# Nanobody binders against a DUF4286 family protein: binder edits and their predicted effects

The target is a DUF4286 family protein from the bacterium *Sodaliphilus pleomorphus*; the sequence shown may be one domain of it. The binder is a nanobody, a single antibody domain that makes contact mainly through three loops, CDR1 to CDR3. Structures and binding outcomes here are all computed predictions; none comes from an assay.

Target sequence: MIVFNTTFHVGEAHCQEFLAWLREEYVPRATAHGVLIHPRLHRIMGHRGADADGGVSYALQLEVASLGQLQRWNLAVGKDLMARMASRFGSRVVAFSTMMEKLEL

Starting binder sequence: QVQLQESGGGLVQPGGSLRLSCIASGRISSIHNMGWFRQVPGKERTFVSGINVFLGWTYYVNSVKGRFTISRDRAKNTVYLQMNSLKPEDTAVYYCAAVDAERIKAYWGQGTQVTVSS

Numbering runs sequentially along each chain as shown, not by an antibody scheme. The target site combines a strand segment, Val94 to Met99, with helix residues including Leu70, Asn74, Lys79, Met82 and Ala86, and a loop at Gly90 to Arg92. It is largely greasy, with exposed backbone along the strand and charge at its edges. In the starting model, binder His32, Asn33, Val99 and Ala101 gather around target Phe96. Binder Trp57 lies against Phe4, Leu70 and Asn74, and binder Glu44 forms a salt bridge with target Arg92. Each round below edits the working design, meaning the best design up to that point.

**Round numbering follows the order of the edits.**

1. The edit is phenylalanine 54 to isoleucine, in CDR2 of the binder. Phe54 has no steady contact with the target. Predicted binding by the Phe54-to-isoleucine variant surpasses that of the working design, and the edit is carried forward. Ile54 also has no steady contact, while binder Phe37 loses Ser91 and binder Ala106 loses Val94. The contacts do not explain the gain.

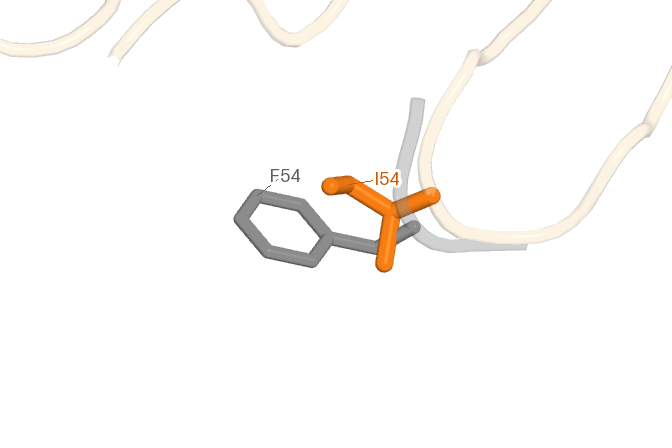
Phenylalanine 54 (gray) to isoleucine (orange) in the binder, with no target residue, which would be blue, close enough to be drawn. These views use one predicted model apiece and draw its polar contacts as dashes; only those that persist from model to model count as bonds in the text.

2. Two edits come together: tyrosine 59 to phenylalanine in CDR2 and valine 99 to proline in CDR3. Tyr59 packs against target Lys79 and Met82; Val99 sits on Val94 and Phe96. Record for the pair. Predicted outcome: a large loss of affinity. The working design stays. The binder is placed differently, with Phe59 on Met82 and Ala95 and Pro99 on Phe96 alone. Proline restricts the backbone, which may disturb the CDR3 loop, but the pair does not separate the two effects.

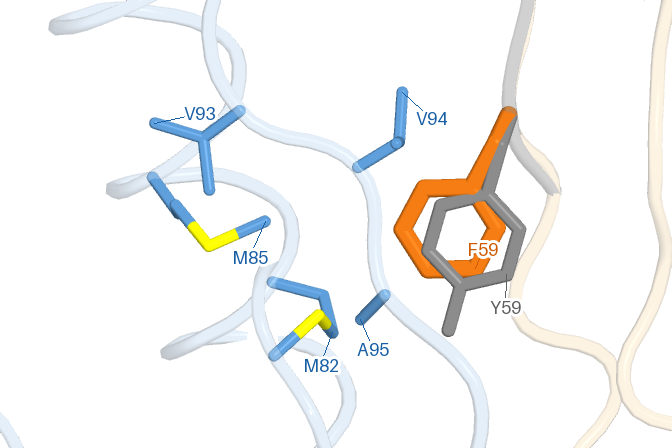
Tyrosine 59 to phenylalanine, with the old binder laid onto the new pose, near target Met82, Val94 and Ala95.

3. The edit is alanine 101 to glycine, in CDR3. Ala101 rests its small side chain on target Phe96. As a result of this edit, predicted affinity decreases, and the working design is kept. Gly101 scarcely reaches Phe96. Binder Phe37 gains Ser91, and binder Ile104 gains Ile44 and Ser57, yet these do not compensate. The likely reason is the loss of alanine's methyl group from a greasy contact.

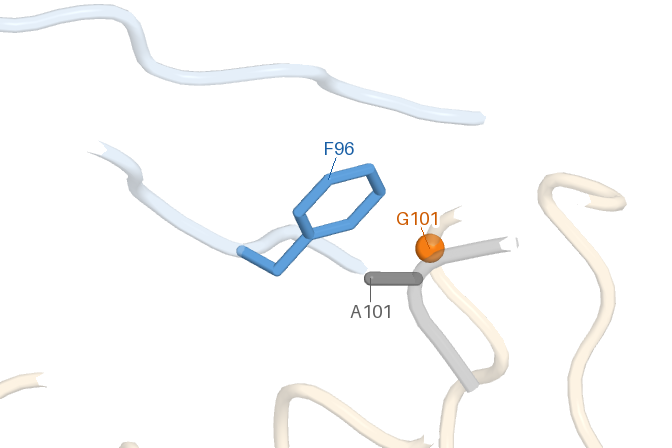
Alanine 101 to glycine in the binder, beside target Phe96.

4. Three edits come together: threonine 58 to valine, alanine 101 to valine and isoleucine 104 to valine. Thr58 only grazes target Lys79, Ala101 packs on Phe96, and Ile104 covers Thr7, His9 and Phe96. Following these edits, the target is predicted to be bound far worse than by the working design, which remains in place. The model settles on no reliable placement, so no new contacts can be read. Valine is bulkier than alanine and smaller than isoleucine, so the fit around Phe96 may suffer, though no single edit can be blamed.

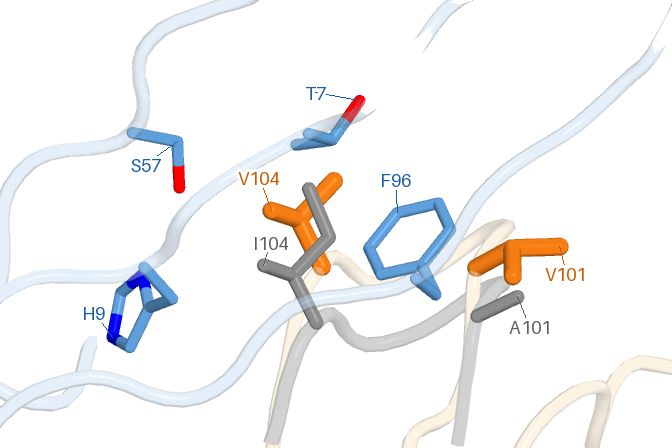
Isoleucine 104 to valine and alanine 101 to valine, near target Thr7, His9, Ser57 and Phe96.

5. The edits are tryptophan 57 to phenylalanine, valine 99 to proline and alanine 106 to phenylalanine. Trp57 spans target Phe4, Leu70 and Asn74; Val99 packs on Val94 and Phe96; Ala106 has only slight contact with Val94. If these edits are introduced into the binder, binding to the target is predicted to weaken greatly. The working design is unchanged. The predicted complex is too uncertain to give new contacts. Phenylalanine offers less aromatic surface than tryptophan, one possible contributor among three.

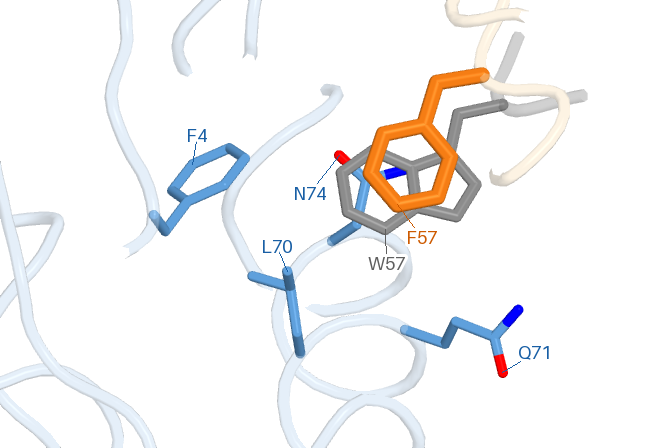
Tryptophan 57 to phenylalanine, near target Phe4, Leu70, Gln71 and Asn74.

6. The edits are asparagine 33 to tyrosine in CDR1 and tyrosine 59 to isoleucine in CDR2. Asn33 hydrogen-bonds to the backbone of target Ala95 and packs on Phe96; Tyr59 lies on Lys79 and Met82. CDR1 and CDR2, both edits in the binder — predicted to weaken binding to the target severely. The working design carries on. No trustworthy pose emerges. Tyrosine is much larger than asparagine and may crowd the strand, but the two edits are not separated.

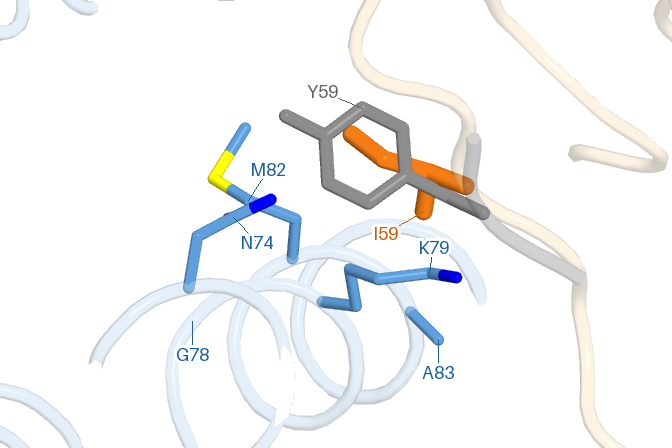
Tyrosine 59 to isoleucine, near target Asn74, Lys79, Met82 and Ala83.

7. Asparagine 33 to tyrosine returns, now with leucine 55 to glycine and threonine 58 to tryptophan. Asn33 holds the Ala95 backbone and Phe96, Leu55 packs on target Met99, and Thr58 just brushes Lys79. Predicted binding by the triple variant trails that of the working design by a wide margin, so nothing is carried forward. The interface cannot be modelled with confidence. Glycine removes the greasy side chain facing Met99, and the bulk at position 33 may also matter.

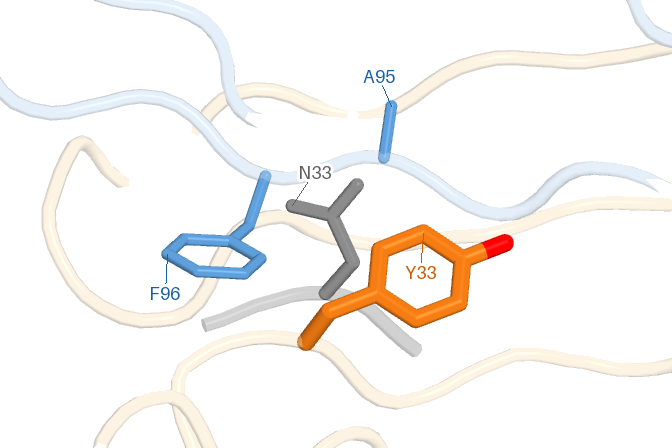
Asparagine 33 to tyrosine, beside target Ala95 and Phe96.

8. The edits are tyrosine 59 to lysine and isoleucine 104 to valine. Tyr59 packs on target Lys79 and Met82; Ile104 packs on Thr7, His9 and Phe96. Record for the pair. Predicted outcome: a large loss of affinity. The working design stands. The pose shifts: Lys59 hydrogen-bonds to the backbone of Ala95, Val104 has no steady contact, and Asn33 trades the Ala95 backbone for that of Ser97. His32 gains Thr98 and Met99, but Glu44 loses its salt bridge with Arg92. The lost charge pairing and greasy packing plausibly outweigh the new contacts.

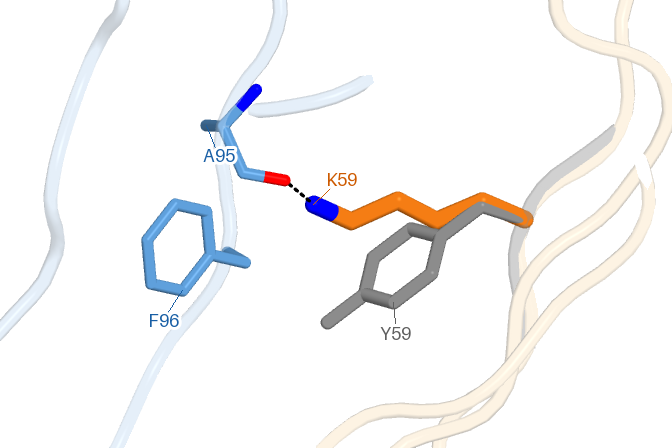
Tyrosine 59 to lysine, with the old binder laid onto the new pose, near target Ala95 and Phe96.

9. The edits are asparagine 33 to glutamine and leucine 55 to tyrosine. Asn33 bonds to the Ala95 backbone and packs on Phe96; Leu55 packs on Met99. As a result of this pair, predicted affinity increases, and both edits join the working design. Gln33 keeps both of the old contacts. Tyr55 packs on Thr98 and Met99 and hydrogen-bonds to the Met99 backbone, while Trp57 also reaches Met99. Tyrosine's mix of aromatic surface and polar hydroxyl probably suits this strand end, though the pair was tested only together.

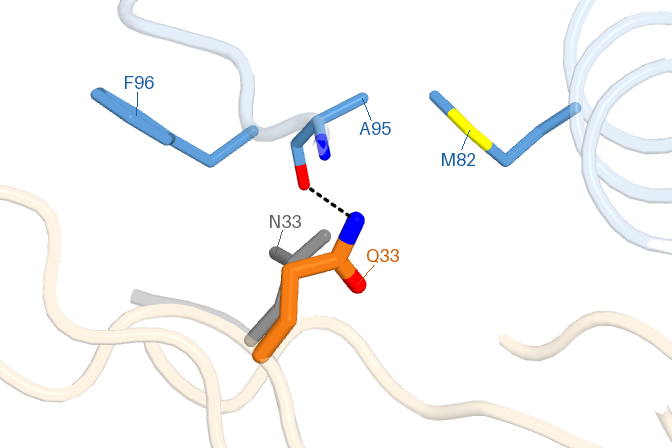
Asparagine 33 to glutamine, near target Met82, Ala95 and Phe96.

10. The edits are isoleucine 28 to threonine in CDR1, asparagine 52 to aspartate in CDR2 and arginine 103 to lysine in CDR3. Ile28 has no steady contact, Asn52 barely meets target Ser97, and Arg103 sits near Arg48, which carries the same charge. Following these edits, the target is predicted to be bound better than by the working design, and all three are carried forward. Thr28 remains without contact, Asp52 still only skims Ser97, and Lys103 lightly touches Arg48. Gln33 loses its bond to the Ala95 backbone. The contacts do not account for the gain or assign it to one edit.

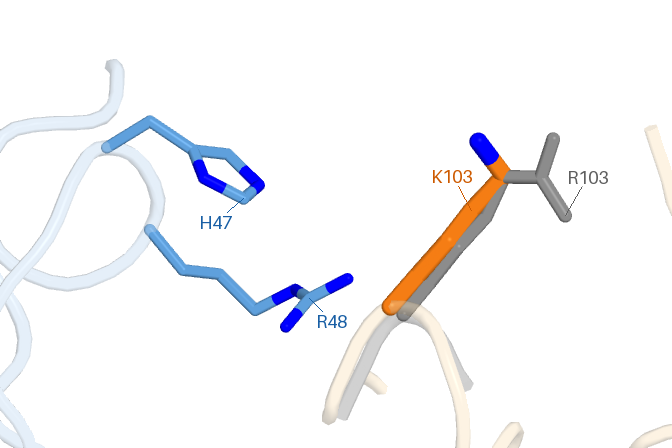
Arginine 103 to lysine, near target His47 and Arg48.

11. The edits are tyrosine 55 to leucine and lysine 103 to tyrosine. Tyr55 packs on Thr98 and Met99 and bonds to the Met99 backbone; Lys103 makes light contact with Arg48. If this pair is introduced into the binder, binding to the target is predicted to weaken. The working design is retained. Leu55 keeps only Met99, and Trp57 no longer reaches that residue. Tyr103 packs on Arg48, and Phe37 gains Ser91. Leucine's side chain cannot hydrogen-bond, which may explain part of the loss.

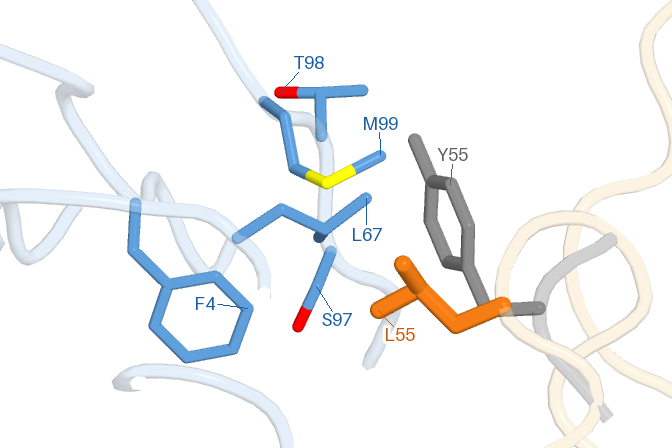
Tyrosine 55 to leucine, near target Phe4, Ser97, Thr98 and Met99.

12. The edits are tyrosine 55 to phenylalanine, isoleucine 104 to valine and alanine 106 to threonine. Tyr55 has the Thr98, Met99 and backbone contacts; Ile104 covers Thr7, His9 and Phe96; Ala106 is only marginally in touch with Val94. CDR2 and CDR3, all three edits in the binder — predicted to weaken binding to the target strongly. The working design holds its place. Phe55 packs on Phe4, Ser97, Thr98 and Met99 but lacks the hydrogen bond. Val104 moves to His9 and His47, and His32 and Gln33 both lose Phe96. The reduced cover over Phe96 is a plausible reason, not attributable to one edit.

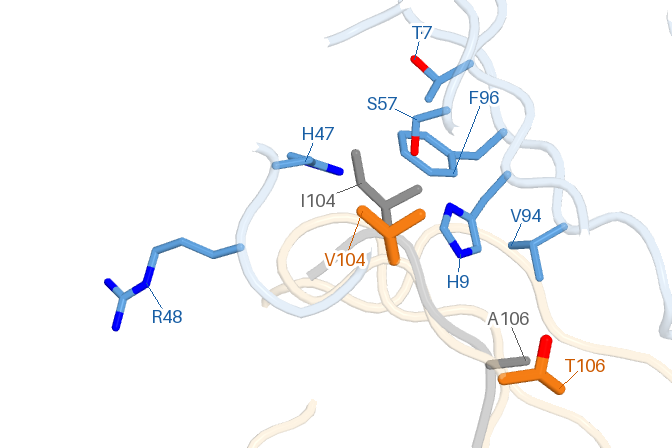
Isoleucine 104 to valine and alanine 106 to threonine, near target Thr7, His9, His47, Val94 and Phe96.

13. The edits are aspartate 52 to tyrosine, tyrosine 55 to valine and lysine 103 to tyrosine. Asp52 and Lys103 have only faint contact with Ser97 and Arg48 respectively, while Tyr55 engages Thr98 and Met99. Predicted binding by this variant falls far short of that of the working design, which is kept. Tyr52 packs on Ser97, Tyr103 on Arg48 and Gly49, and Val55 on Met99 alone. Gln33 bonds to the Phe96 backbone, and Ala106 packs on Val94. Extra contacts do not rescue the design; the missing tyrosine hydroxyl at 55 may contribute.

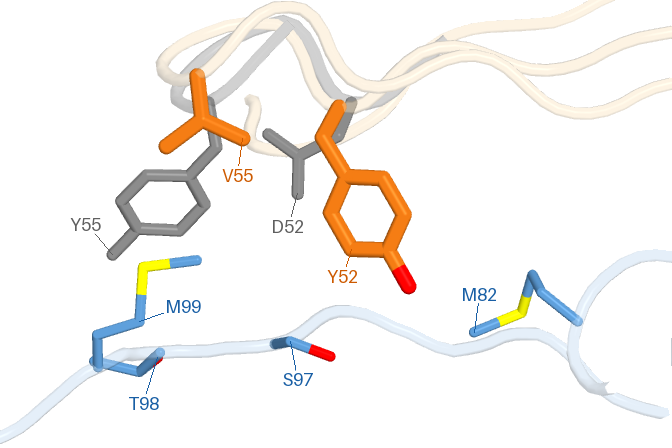
Tyrosine 55 to valine and aspartate 52 to tyrosine, near target Met82, Ser97, Thr98 and Met99.

14. The edit is tryptophan 57 to asparagine, in CDR2. Trp57 packs on target Phe4, Leu70, Gln71, Asn74 and Met99, and hydrogen-bonds to Gln71. Record for this edit. Predicted outcome: a large loss of affinity. The working design is unaltered. The model gives no dependable pose. With one edit the effect belongs to this position, and the likely reason is that small, polar asparagine cannot replace a broad aromatic surface.

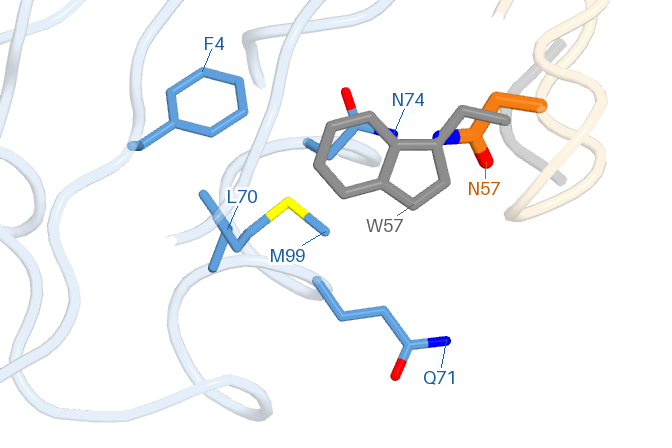
Tryptophan 57 to asparagine, near target Phe4, Leu70, Gln71, Asn74 and Met99.

15. The edits are valine 99 to alanine and isoleucine 104 to threonine, both in CDR3. Val99 packs on Val94 and Phe96; Ile104 packs on Thr7, His9 and Phe96. As a result of the pair, predicted affinity decreases sharply, and the working design goes forward as it was. The binding arrangement is left unresolved. Both replacements remove greasy surface near Phe96, a probable cause that the pair does not divide between positions.

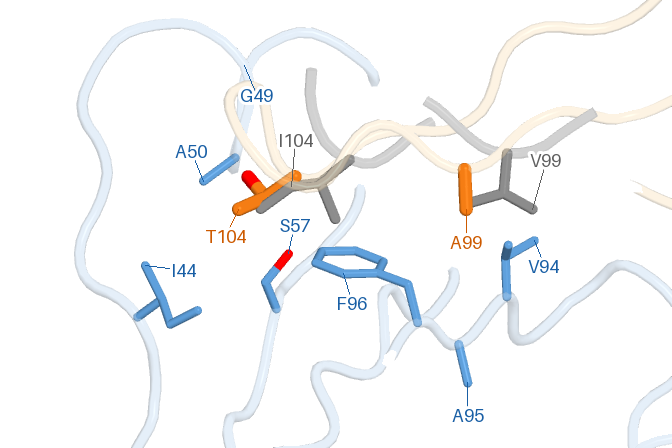
Isoleucine 104 to threonine and valine 99 to alanine, near target Ile44, Ser57, Val94 and Phe96.

16. The edits are aspartate 52 to glutamate, threonine 58 to arginine and alanine 101 to glycine. Asp52 and Thr58 lie at the fringe of contact with Ser97 and Lys79; Ala101 packs on Phe96. Following these edits, the target is predicted to be bound much worse than by the working design, which stays. Glu52 loses steady contact, Arg58 stays marginal beside Lys79, and Gly101 has only slight contact with Arg48 and Phe96. Tyr55 loses Thr98 and its backbone bond, and Phe47 loses Ala83, while Phe37 gains Ser91. Arginine near a lysine of like charge may be unfavorable, but three edits share the result.

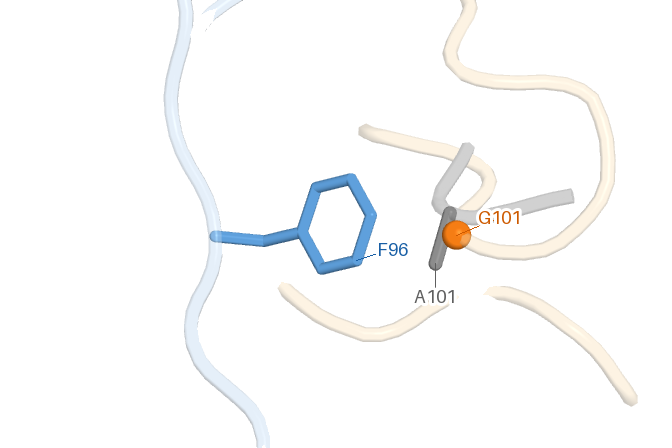
Alanine 101 to glycine, made in the later design, beside target Phe96.

17. The edits are tyrosine 55 to isoleucine and aspartate 100 to tyrosine. Tyr55 packs on Thr98 and Met99 and bonds to the Met99 backbone; Asp100 has little contact with Phe96. If this pair is introduced into the binder, binding to the target is predicted to weaken markedly. The working design continues. No firm pose supports a new contact list. Isoleucine lacks tyrosine's ring and hydroxyl, a possible factor alongside the untested effect of Tyr100 alone.

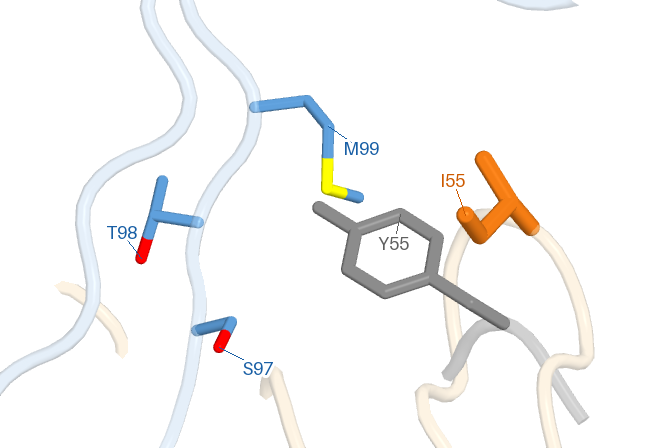
Tyrosine 55 to isoleucine, near target Ser97, Thr98 and Met99.

18. The edit is valine 99 to glutamate, in CDR3. Val99 packs on target Val94 and Phe96. CDR3, valine 99 to glutamate in the binder — predicted to weaken binding to the target drastically. The working design is not replaced. The model cannot place the binder with confidence. The likely reason is that a negative charge is costly against greasy Val94 and Phe96.

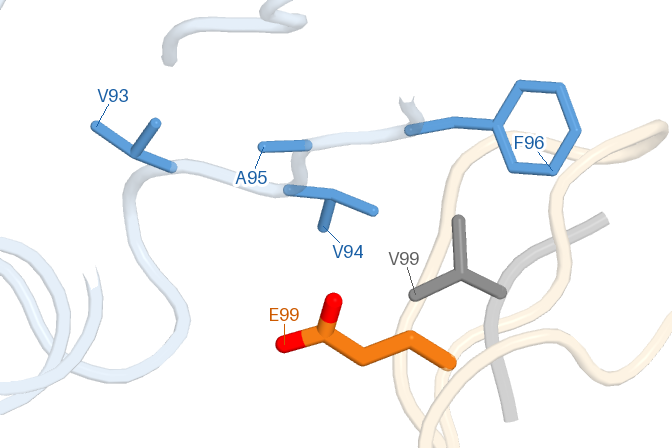
Valine 99 to glutamate, near target Val93, Val94, Ala95 and Phe96.

The best design overall is therefore the one from round 10. It differs from the start by isoleucine 54, glutamine 33, tyrosine 55, threonine 28, aspartate 52 and lysine 103, and it is predicted to bind far better than the start.

Final binder sequence: QVQLQESGGGLVQPGGSLRLSCIASGRTSSIHQMGWFRQVPGKERTFVSGIDVIYGWTYYVNSVKGRFTISRDRAKNTVYLQMNSLKPEDTAVYYCAAVDAEKIKAYWGQGTQVTVSS

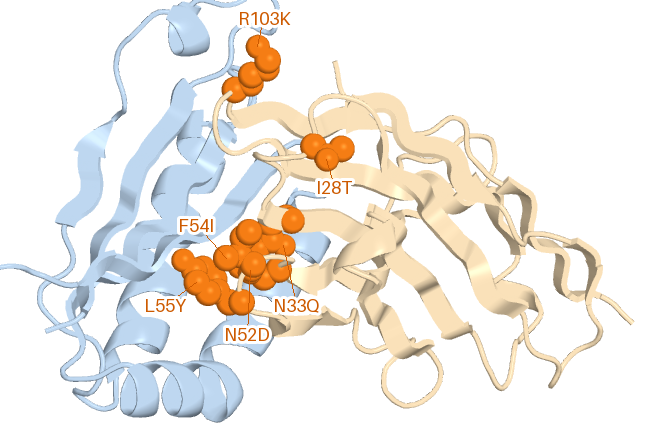
The whole final complex, with the target in pale blue, the binder in pale orange and the side chains that differ from the start as orange spheres.

**What this target wants from a binder**

The predictions favor a greasy CDR3 over Phe96. Valine 99 is the clearest case: glutamate alone is heavily penalized, and proline or alanine appears only in losing combinations. Alanine 101 suits its spot, since glycine alone costs affinity. Isoleucine 104 seems worth keeping, but valine and threonine there were tried only alongside other edits.

In CDR2, the predictions favor a broad aromatic at 57, where asparagine alone causes a large loss. Tyrosine at 55 pairs packing with a hydrogen bond to the Met99 backbone; leucine, phenylalanine, valine and isoleucine all lose in its place, though always with companion edits. Tyrosine 59, on Lys79 and Met82, also looks best left alone, with the same doubt. In CDR1, glutamine 33 belongs to a gaining pair, whereas tyrosine there occurs only in losing sets.

Phe47 on the Ala83 and Ala86 helix surface, and Glu44 opposite Arg92, appear to support the interface, but neither was edited. The predictions advise against charge facing Val94 and Phe96, lost aromatic surface at 57, and judging an edit by its number of contacts. Isoleucine 54 improves the prediction without touching the target, and several variants gain contacts yet fare worse.